Engineer: The target is a bacterial BON domain-containing protein: MSQKDDDRAIAKTARGAMARSSLDISELNIVCVGGFIDLQGKVRAPRGGAGTVSVKREFEQIKVLVRSVRGVKDVRGDRVILIEAS

The starting binder is a nanobody: QVQLQESGGGLVQAGGSLRLSCAASEHSFIIFGDGWFRQAPGKEREFVAAINLVDGSTYYADSVKGRFTISRDNAKRTQYLQMSSLKPEDTAVYYCAATTRNVVRFRESDATYWGQGTQVTVSS

Co-folded model of the target and the binder:
Amino acid sequence: MSQKDDDRAIAKTARGAMARSSLDISELNIVCVGGFIDLQGKVRAPRGGAGTVSVKREFEQIKVLVRSVRGVKDVRGDRVILIEAS
Amino acid sequence: QVQLQESGGGLVQAGGSLRLSCAASEHSFIIFGDGWFRQAPGKEREFVAAINLVDGSTYYADSVKGRFTISRDNAKRTQYLQMSSLKPEDTAVYYCAATTRNVVRFRESDATYWGQGTQVTVSS
Repeated sequence: MSQKDDDRAIAKTARGAMARSSLDISELNIVCVGGFIDLQGKVRAPRGGAGTVSVKREFEQIKVLVRSVRGVKDVRGDRVILIEAS
Repeated sequence: QVQLQESGGGLVQAGGSLRLSCAASEHSFIIFGDGWFRQAPGKEREFVAAINLVDGSTYYADSVKGRFTISRDNAKRTQYLQMSSLKPEDTAVYYCAATTRNVVRFRESDATYWGQGTQVTVSS
């Protein structure tokens, strides 16, 4: 099994974990290279959900969840644009 | 502070179906798993179903496999237990639970937060 195949499986599992969160991740990209995950794009508050939750705090929780995915060495998300509910 | 609230319990005839809901009132800590447990009169509380939120794996007690399904509506922070082909033996108080421990299979001792319980009564 190549590292490239491992990275694809890790990214798939990470996207699943993030999709199980309350945040809207439809504009979020996940790149995994050598077990290192780079999150890019936008993350928004959920439509019709509990709209009082801080997107910033939820996103920090999501990064910890992703870090728990088997094979992940680290998670970087400092370039992600966080869009709070207004 | 996380508070869990079950709903959807009630009286149903054998062979019937029922969907239990468990809504979280807030997210203060990272939740790694959701689960359902039940306690029949005079018995110890027993595991029913769980989902691992890291990898999406689901687990069921042998007595409910093929009849019960755990799922989530993530935007609503609500988990569900769909119960089908109900038997009188399924009569119990059902509790939802959540764990802050990163474990593969969520056991009762791993539970950090508990709901209040909802009664399910299956008549023959």

Where do they meet?

Analyst: Mostly on the target's helices. In the binder's CDR1, I30 rests against target Q61 and V64, and F32 against L65. In CDR2, the backbones of L53 and V54 hydrogen-bond to target R20. Framework N74 hydrogen-bonds to the target's A19 backbone, while framework R77 hydrogen-bonds to target S22 and forms a salt bridge with E58.

All structures and binding outcomes here are computed predictions, not measurements. Numbering is sequential along each chain, with no antibody scheme. Mutations are always in the binder, and the parent is the best design so far.

Engineer: Where does S28F+L53T land relative to the parent?

Analyst: Far below it in predicted binding, with no reliable pose. S28 in CDR1 only grazes target R57 and Q61, and phenylalanine puts a bulky ring by those polar residues. Threonine shortens the side chain beside the backbone bond to target R20. Either could be responsible.

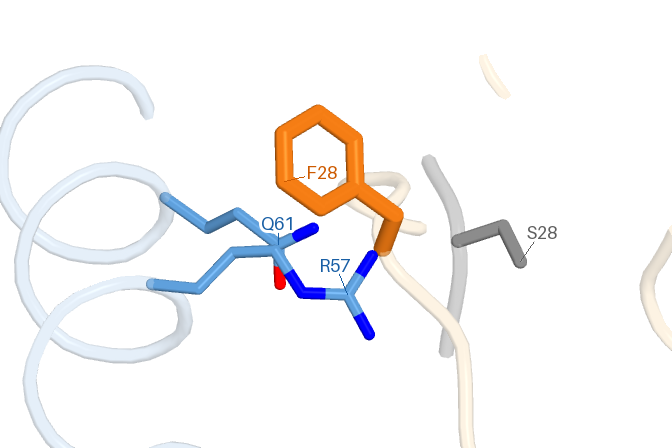
S28F overlaid on the parent's pose near target R57 and Q61, with the old side chain gray, the new orange and target residues blue. Only one of the repeated predictions is pictured each time, with dashes for its possible hydrogen bonds; some don't hold up in repeat predictions, and the text doesn't count them.

Engineer: Would I30T+G56S bind weaker than the parent, or stronger?

Analyst: Much weaker, the prediction says, and it finds no convincing placement. Threonine brings a hydroxyl where I30 meets target Q61 and V64, plausibly spoiling a nonpolar contact. G56 in CDR2 just brushes target R20, though serine could restrict the loop.

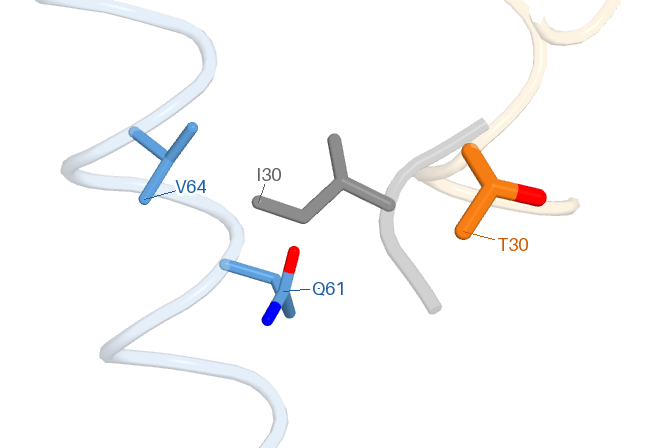
I30T beside target Q61 and V64.

Engineer: How's binding affected by S28N+F32Y?

Analyst: Very negatively in the prediction, leaving the pose uncertain. Asparagine enlarges position 28, and tyrosine adds a hydroxyl to the ring covering target L65. That hydrophobic contact may offer the hydroxyl no partner.

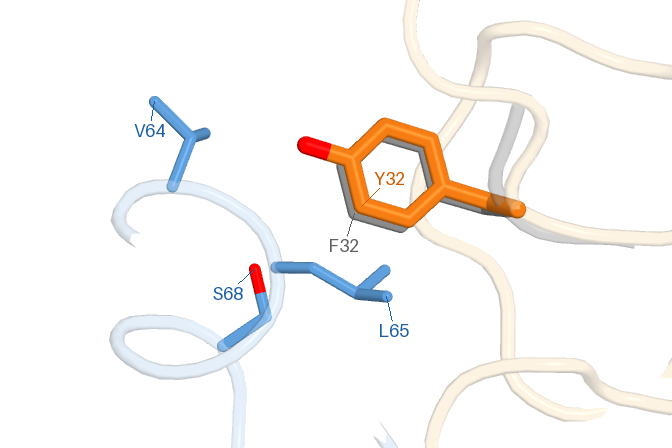
F32Y overlaid on the parent's pose, with target V64, L65 and S68.

Engineer: Would I31Y+N102G be expected to raise or lower binding?

Analyst: Lower it sharply, with no dependable pose. I31 in CDR1 skims target L65, and N102 in CDR3 skims S68. Such faint contacts don't explain the drop; a large ring or a flexible glycine might alter the loops themselves.

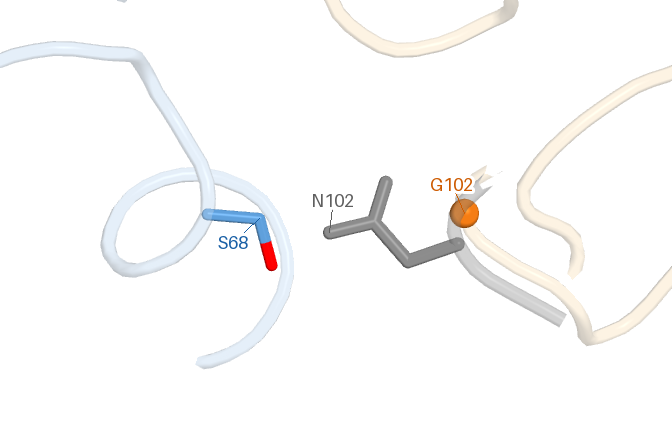
N102G overlaid on the parent's pose, with target S68.

Engineer: Does S28N+G56L make this a weaker binder?

Analyst: Yes, far weaker as modelled, and the complex is unresolved. Both mutations enlarge small residues at the rim, one by target R57 and Q61, the other by R20. Crowding is possible, as is loop strain from losing glycine.

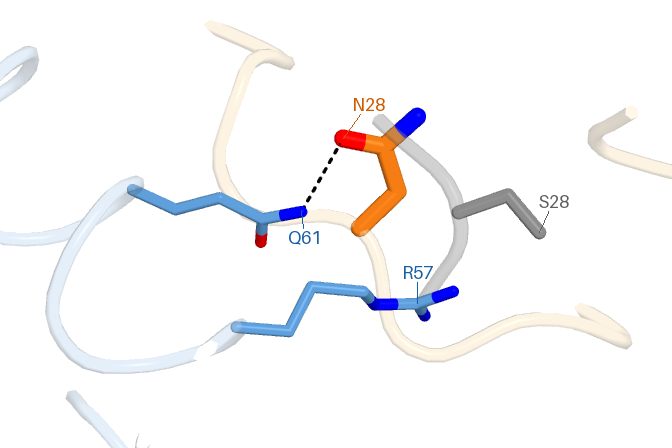
S28N beside target R57 and Q61.

Engineer: Characterise the effect of S28D+G56L on binding.

Analyst: Unfavourable: predicted binding suffers, though less than with S28N+G56L. Only position 28 differs between them, so aspartate's negative charge may be better tolerated near target R57. Without a trustworthy pose, that remains a guess.

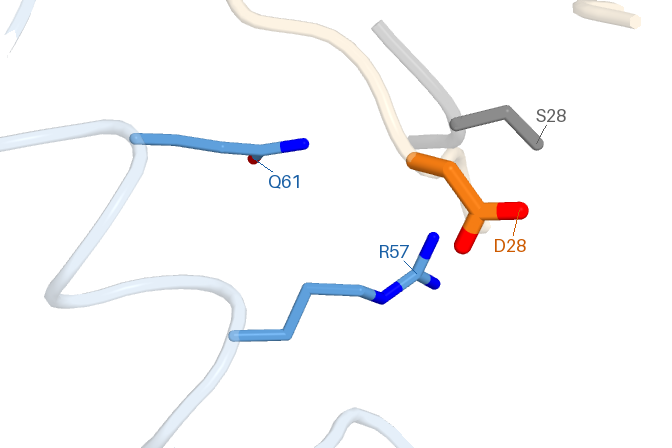
S28D overlaid on the parent's pose, with target R57 and Q61.

Engineer: Where does S28A+V54Y land against the parent?

Analyst: Far below it, by prediction, with no settled pose. Alanine removes the serine hydroxyl. V54 nestles against target S68 and V69 while its backbone holds R20, so tyrosine may be too large to preserve both.

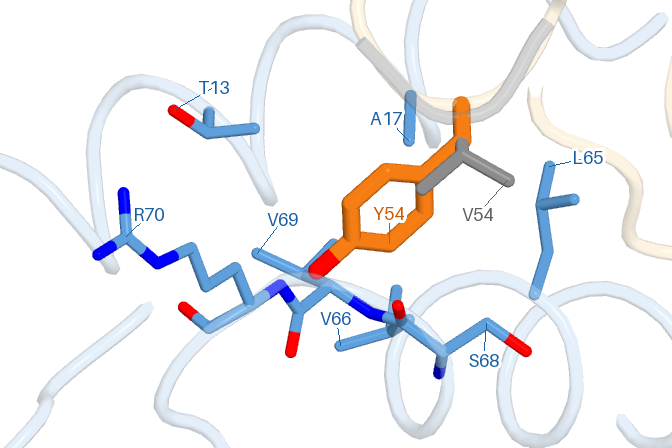
V54Y overlaid on the parent's pose, with target residues including L65, S68 and V69.

Engineer: Would H27N+V54M bind weaker or stronger?

Analyst: Much weaker is the expectation, without a credible placement. H27 in CDR1 lies lightly against target R57 and Q61, and asparagine removes its ring. Methionine keeps position 54 hydrophobic but is longer and unbranched, so shape may matter there.

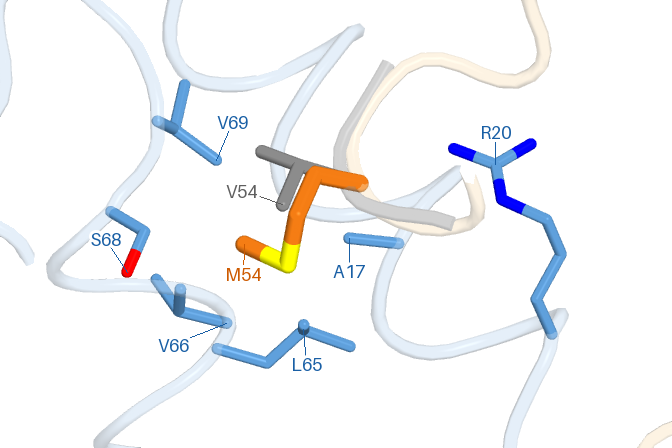
V54M overlaid on the parent's pose, with target residues including R20, S68 and V69.

Engineer: How does V54R+G56L affect binding?

Analyst: Very negatively, as computed, and no pose is reliable. Arginine replaces a compact contact on target S68 and V69 with a long, positive side chain near R20. That looks unsuitable, but G56L also appears in other weakened designs.

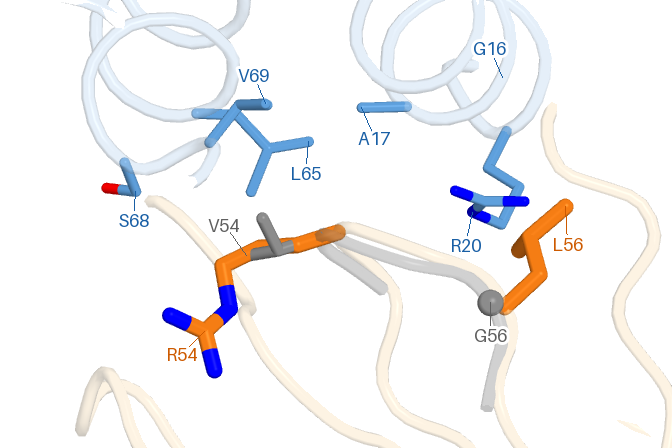
V54R+G56L overlaid on the parent's pose, with target residues including R20, S68 and V69.

Engineer: Should F32W+D55L raise or lower binding?

Analyst: Lower it greatly, the prediction says, with the placement in doubt. Tryptophan may overfill the space on target L65. D55 in CDR2 only brushes target T13 and R20, but leucine removes a charge that could complement that arginine.

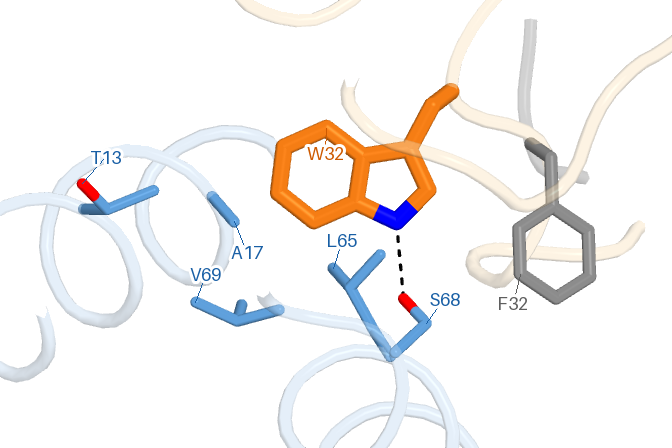
F32W with target residues including L65, S68 and V69.

Engineer: Does I30V+L53M make this a weaker binder?

Analyst: No, a much stronger one in the prediction, and it becomes the parent. V30 keeps the contacts with target Q61 and V64 and adds L65. M53 retains the backbone bond to target R20 and now also lies against that residue. Binder R77 gains a hydrogen bond to the target's A50 backbone. Smaller valine may let CDR1 seat more closely, and flexible methionine may follow arginine's hydrocarbon stem, but their contributions can't be separated.

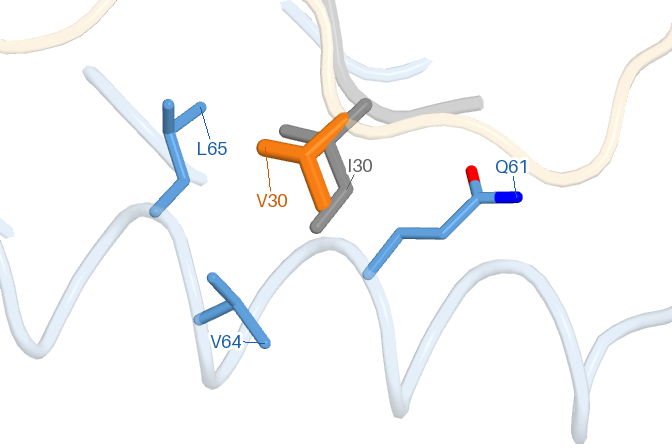
I30V with target Q61, V64 and L65.

Engineer: Characterise the effect of V30L+T100D.

Analyst: Strongly unfavourable for predicted binding. L30 still meets target Q61 and V64 but loses L65. Binder E26 loses the parent's salt bridge to target R57 and hydrogen bond to the S54 backbone, and binder H27 loses its backbone bond to Q61. Leucine's different branching may displace CDR1. Position 100 in CDR3 has no steady target contact before or after, though its new charge could act indirectly.

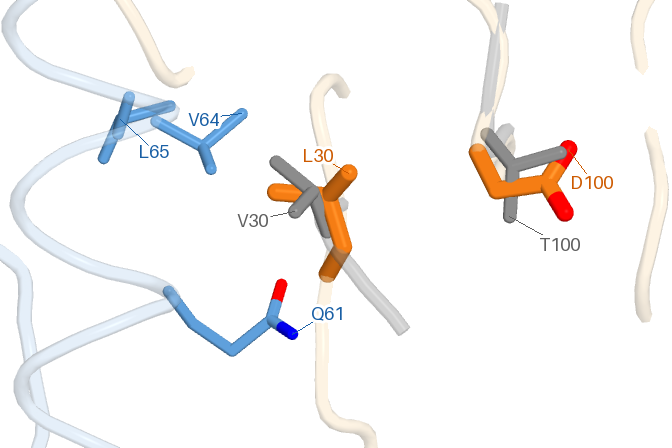
V30L+T100D, with target Q61, V64 and L65.

Engineer: Where does S28D+N102H land relative to the parent?

Analyst: Far below it in predicted binding, with no firm pose. Aspartate adds charge by target R57 and Q61, and histidine adds a ring by S68. Any attraction to R57 appears insufficient, and the parent's light contacts don't reveal which mutation hurts.

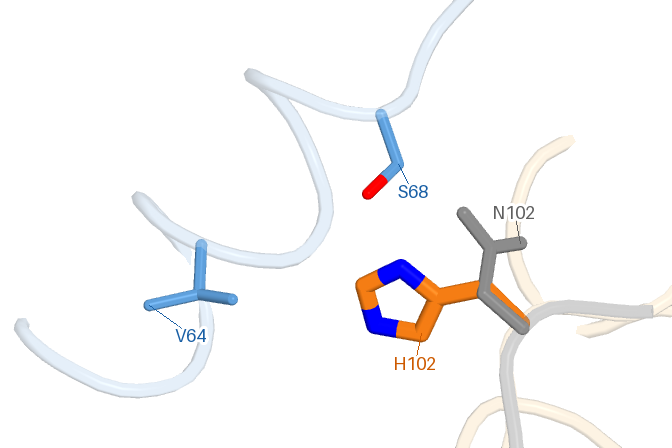
N102H overlaid on the parent's pose, with target V64 and S68.

Engineer: Would N52S+N102R bind weaker or stronger?

Analyst: Much weaker, as modelled, and its placement is unclear. Serine shortens a CDR2 residue that grazes target R20. Arginine brings length and charge to the faint contact with target S68. The contacts give no clear cause.

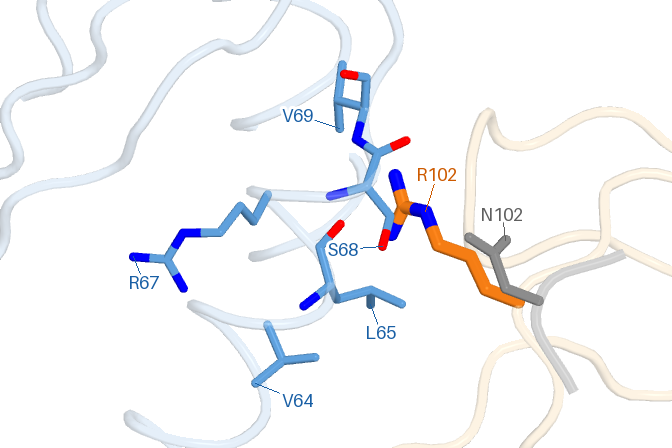
N102R overlaid on the parent's pose, with target residues including R67 and S68.

Engineer: How's binding affected by E26A+F32Y?

Analyst: Very negatively in the prediction, with no convincing pose. The parent's E26 in CDR1 rests on target V53, hydrogen-bonds to the S54 backbone and pairs with R57. Alanine has no carboxylate for those polar bonds. F32Y again adds a hydroxyl by target L65, so E26A can't take all the blame.

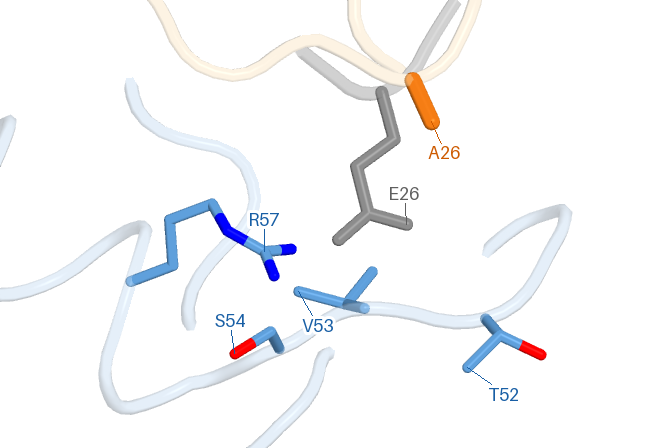
E26A overlaid on the parent's pose, with target T52, V53, S54 and R57.

Engineer: Would F29V+V103N be expected to raise or lower binding?

Analyst: Raise it, so this becomes the parent. Position 29 in CDR1 only grazes target Q61 with either side chain, and position 103 in CDR3 makes no lasting contact either way. Binder E26 and R77 even lose their bonds to the target's S54 and A50 backbones, respectively. The contacts don't explain the gain; trimming hydrophobic side chains might change how the loops settle.

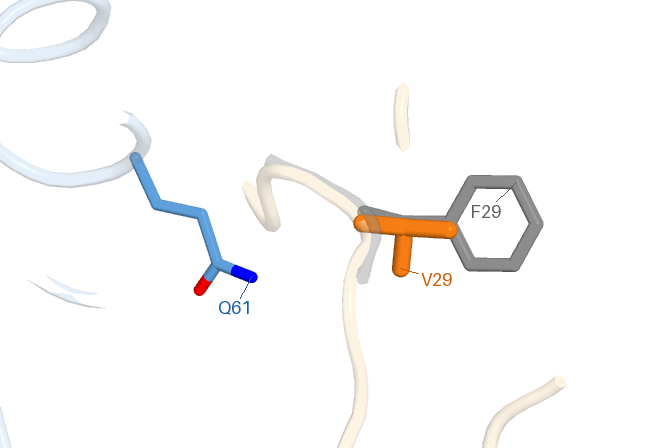
F29V beside target Q61.

Engineer: Does V54Y+N102R make this a weaker binder?

Analyst: Yes, far weaker by prediction, with no dependable pose. Both mutations add bulk near target S68, where V54 fits closely and N102 makes only passing contact. Crowding is plausible, and each also appears in an earlier weakened design.

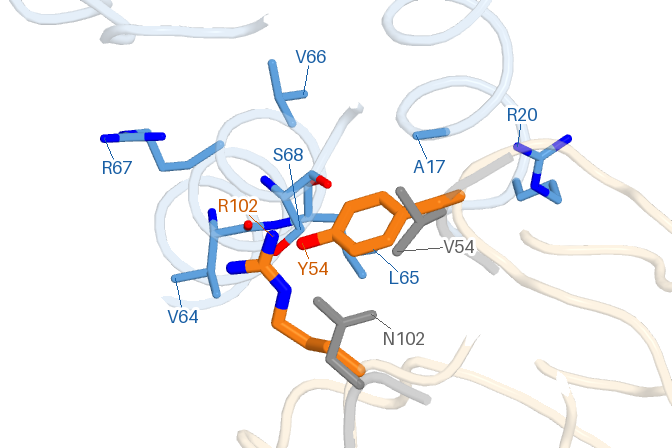
V54Y+N102R overlaid on the parent's pose, with target residues including R20, L65 and S68.

Engineer: Characterise the effect of M53W+D55H.

Analyst: Strongly unfavourable: predicted binding suffers greatly. W53 keeps methionine's backbone bond and packing with target R20, and H55 brushes T13 and R20 as aspartate does. However, binder N74 loses its bond to the target's A19 backbone, and binder R77 stops resting on target S22. The rings may nudge the framework away, and losing aspartate's charge could contribute.

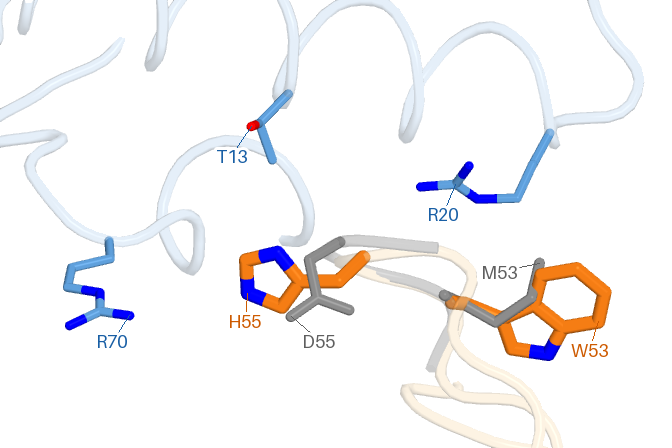
M53W+D55H with target T13, R20 and R70.

Engineer: Which design is best overall?

Analyst: The one carrying F29V+I30V+L53M+V103N, with a confident modelled interface and predicted binding far above the start: QVQLQESGGGLVQAGGSLRLSCAASEHSVVIFGDGWFRQAPGKEREFVAAINMVDGSTYYADSVKGRFTISRDNAKRTQYLQMSSLKPEDTAVYYCAATTRNNVRFRESDATYWGQGTQVTVSS

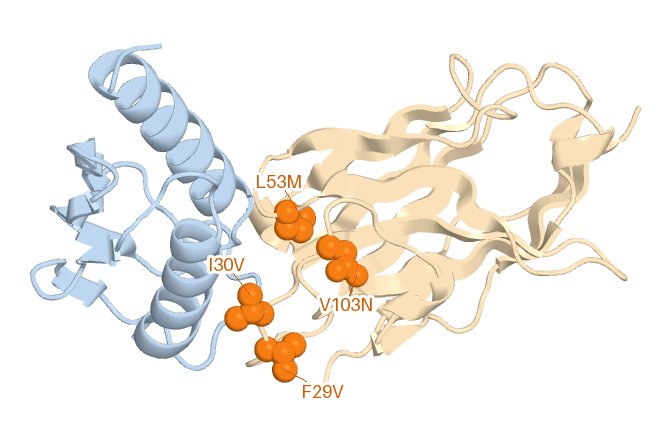
The final complex, with the target pale blue, the binder pale orange and side chains differing from the start as orange spheres.

Engineer: What does this target want from a binder?

Analyst: The predictions favour compact, nonpolar contacts along its helix: binder V30 on target Q61, V64 and L65, F32 on L65, and V54 on S68 and V69. Target R20 takes backbone hydrogen bonds from binder positions 53 and 54, with flexible methionine at 53 lying against it.

Polar contacts surround these. Binder H27 and S28 bond through their backbones to target Q61. Binder E26 now hydrogen-bonds to target T52 and the V53 backbone, despite sitting near the like-charged E58. Framework N74 supplies an amide for the target's A19 backbone, and R77 a positive side chain for S22 and E58.

The predictions discourage larger side chains at binder positions 32 and 54, threonine or leucine at 30, threonine or tryptophan at 53, and replacing S28, D55, G56 or N102. Because the mutations come in pairs, each of these preferences is an inference.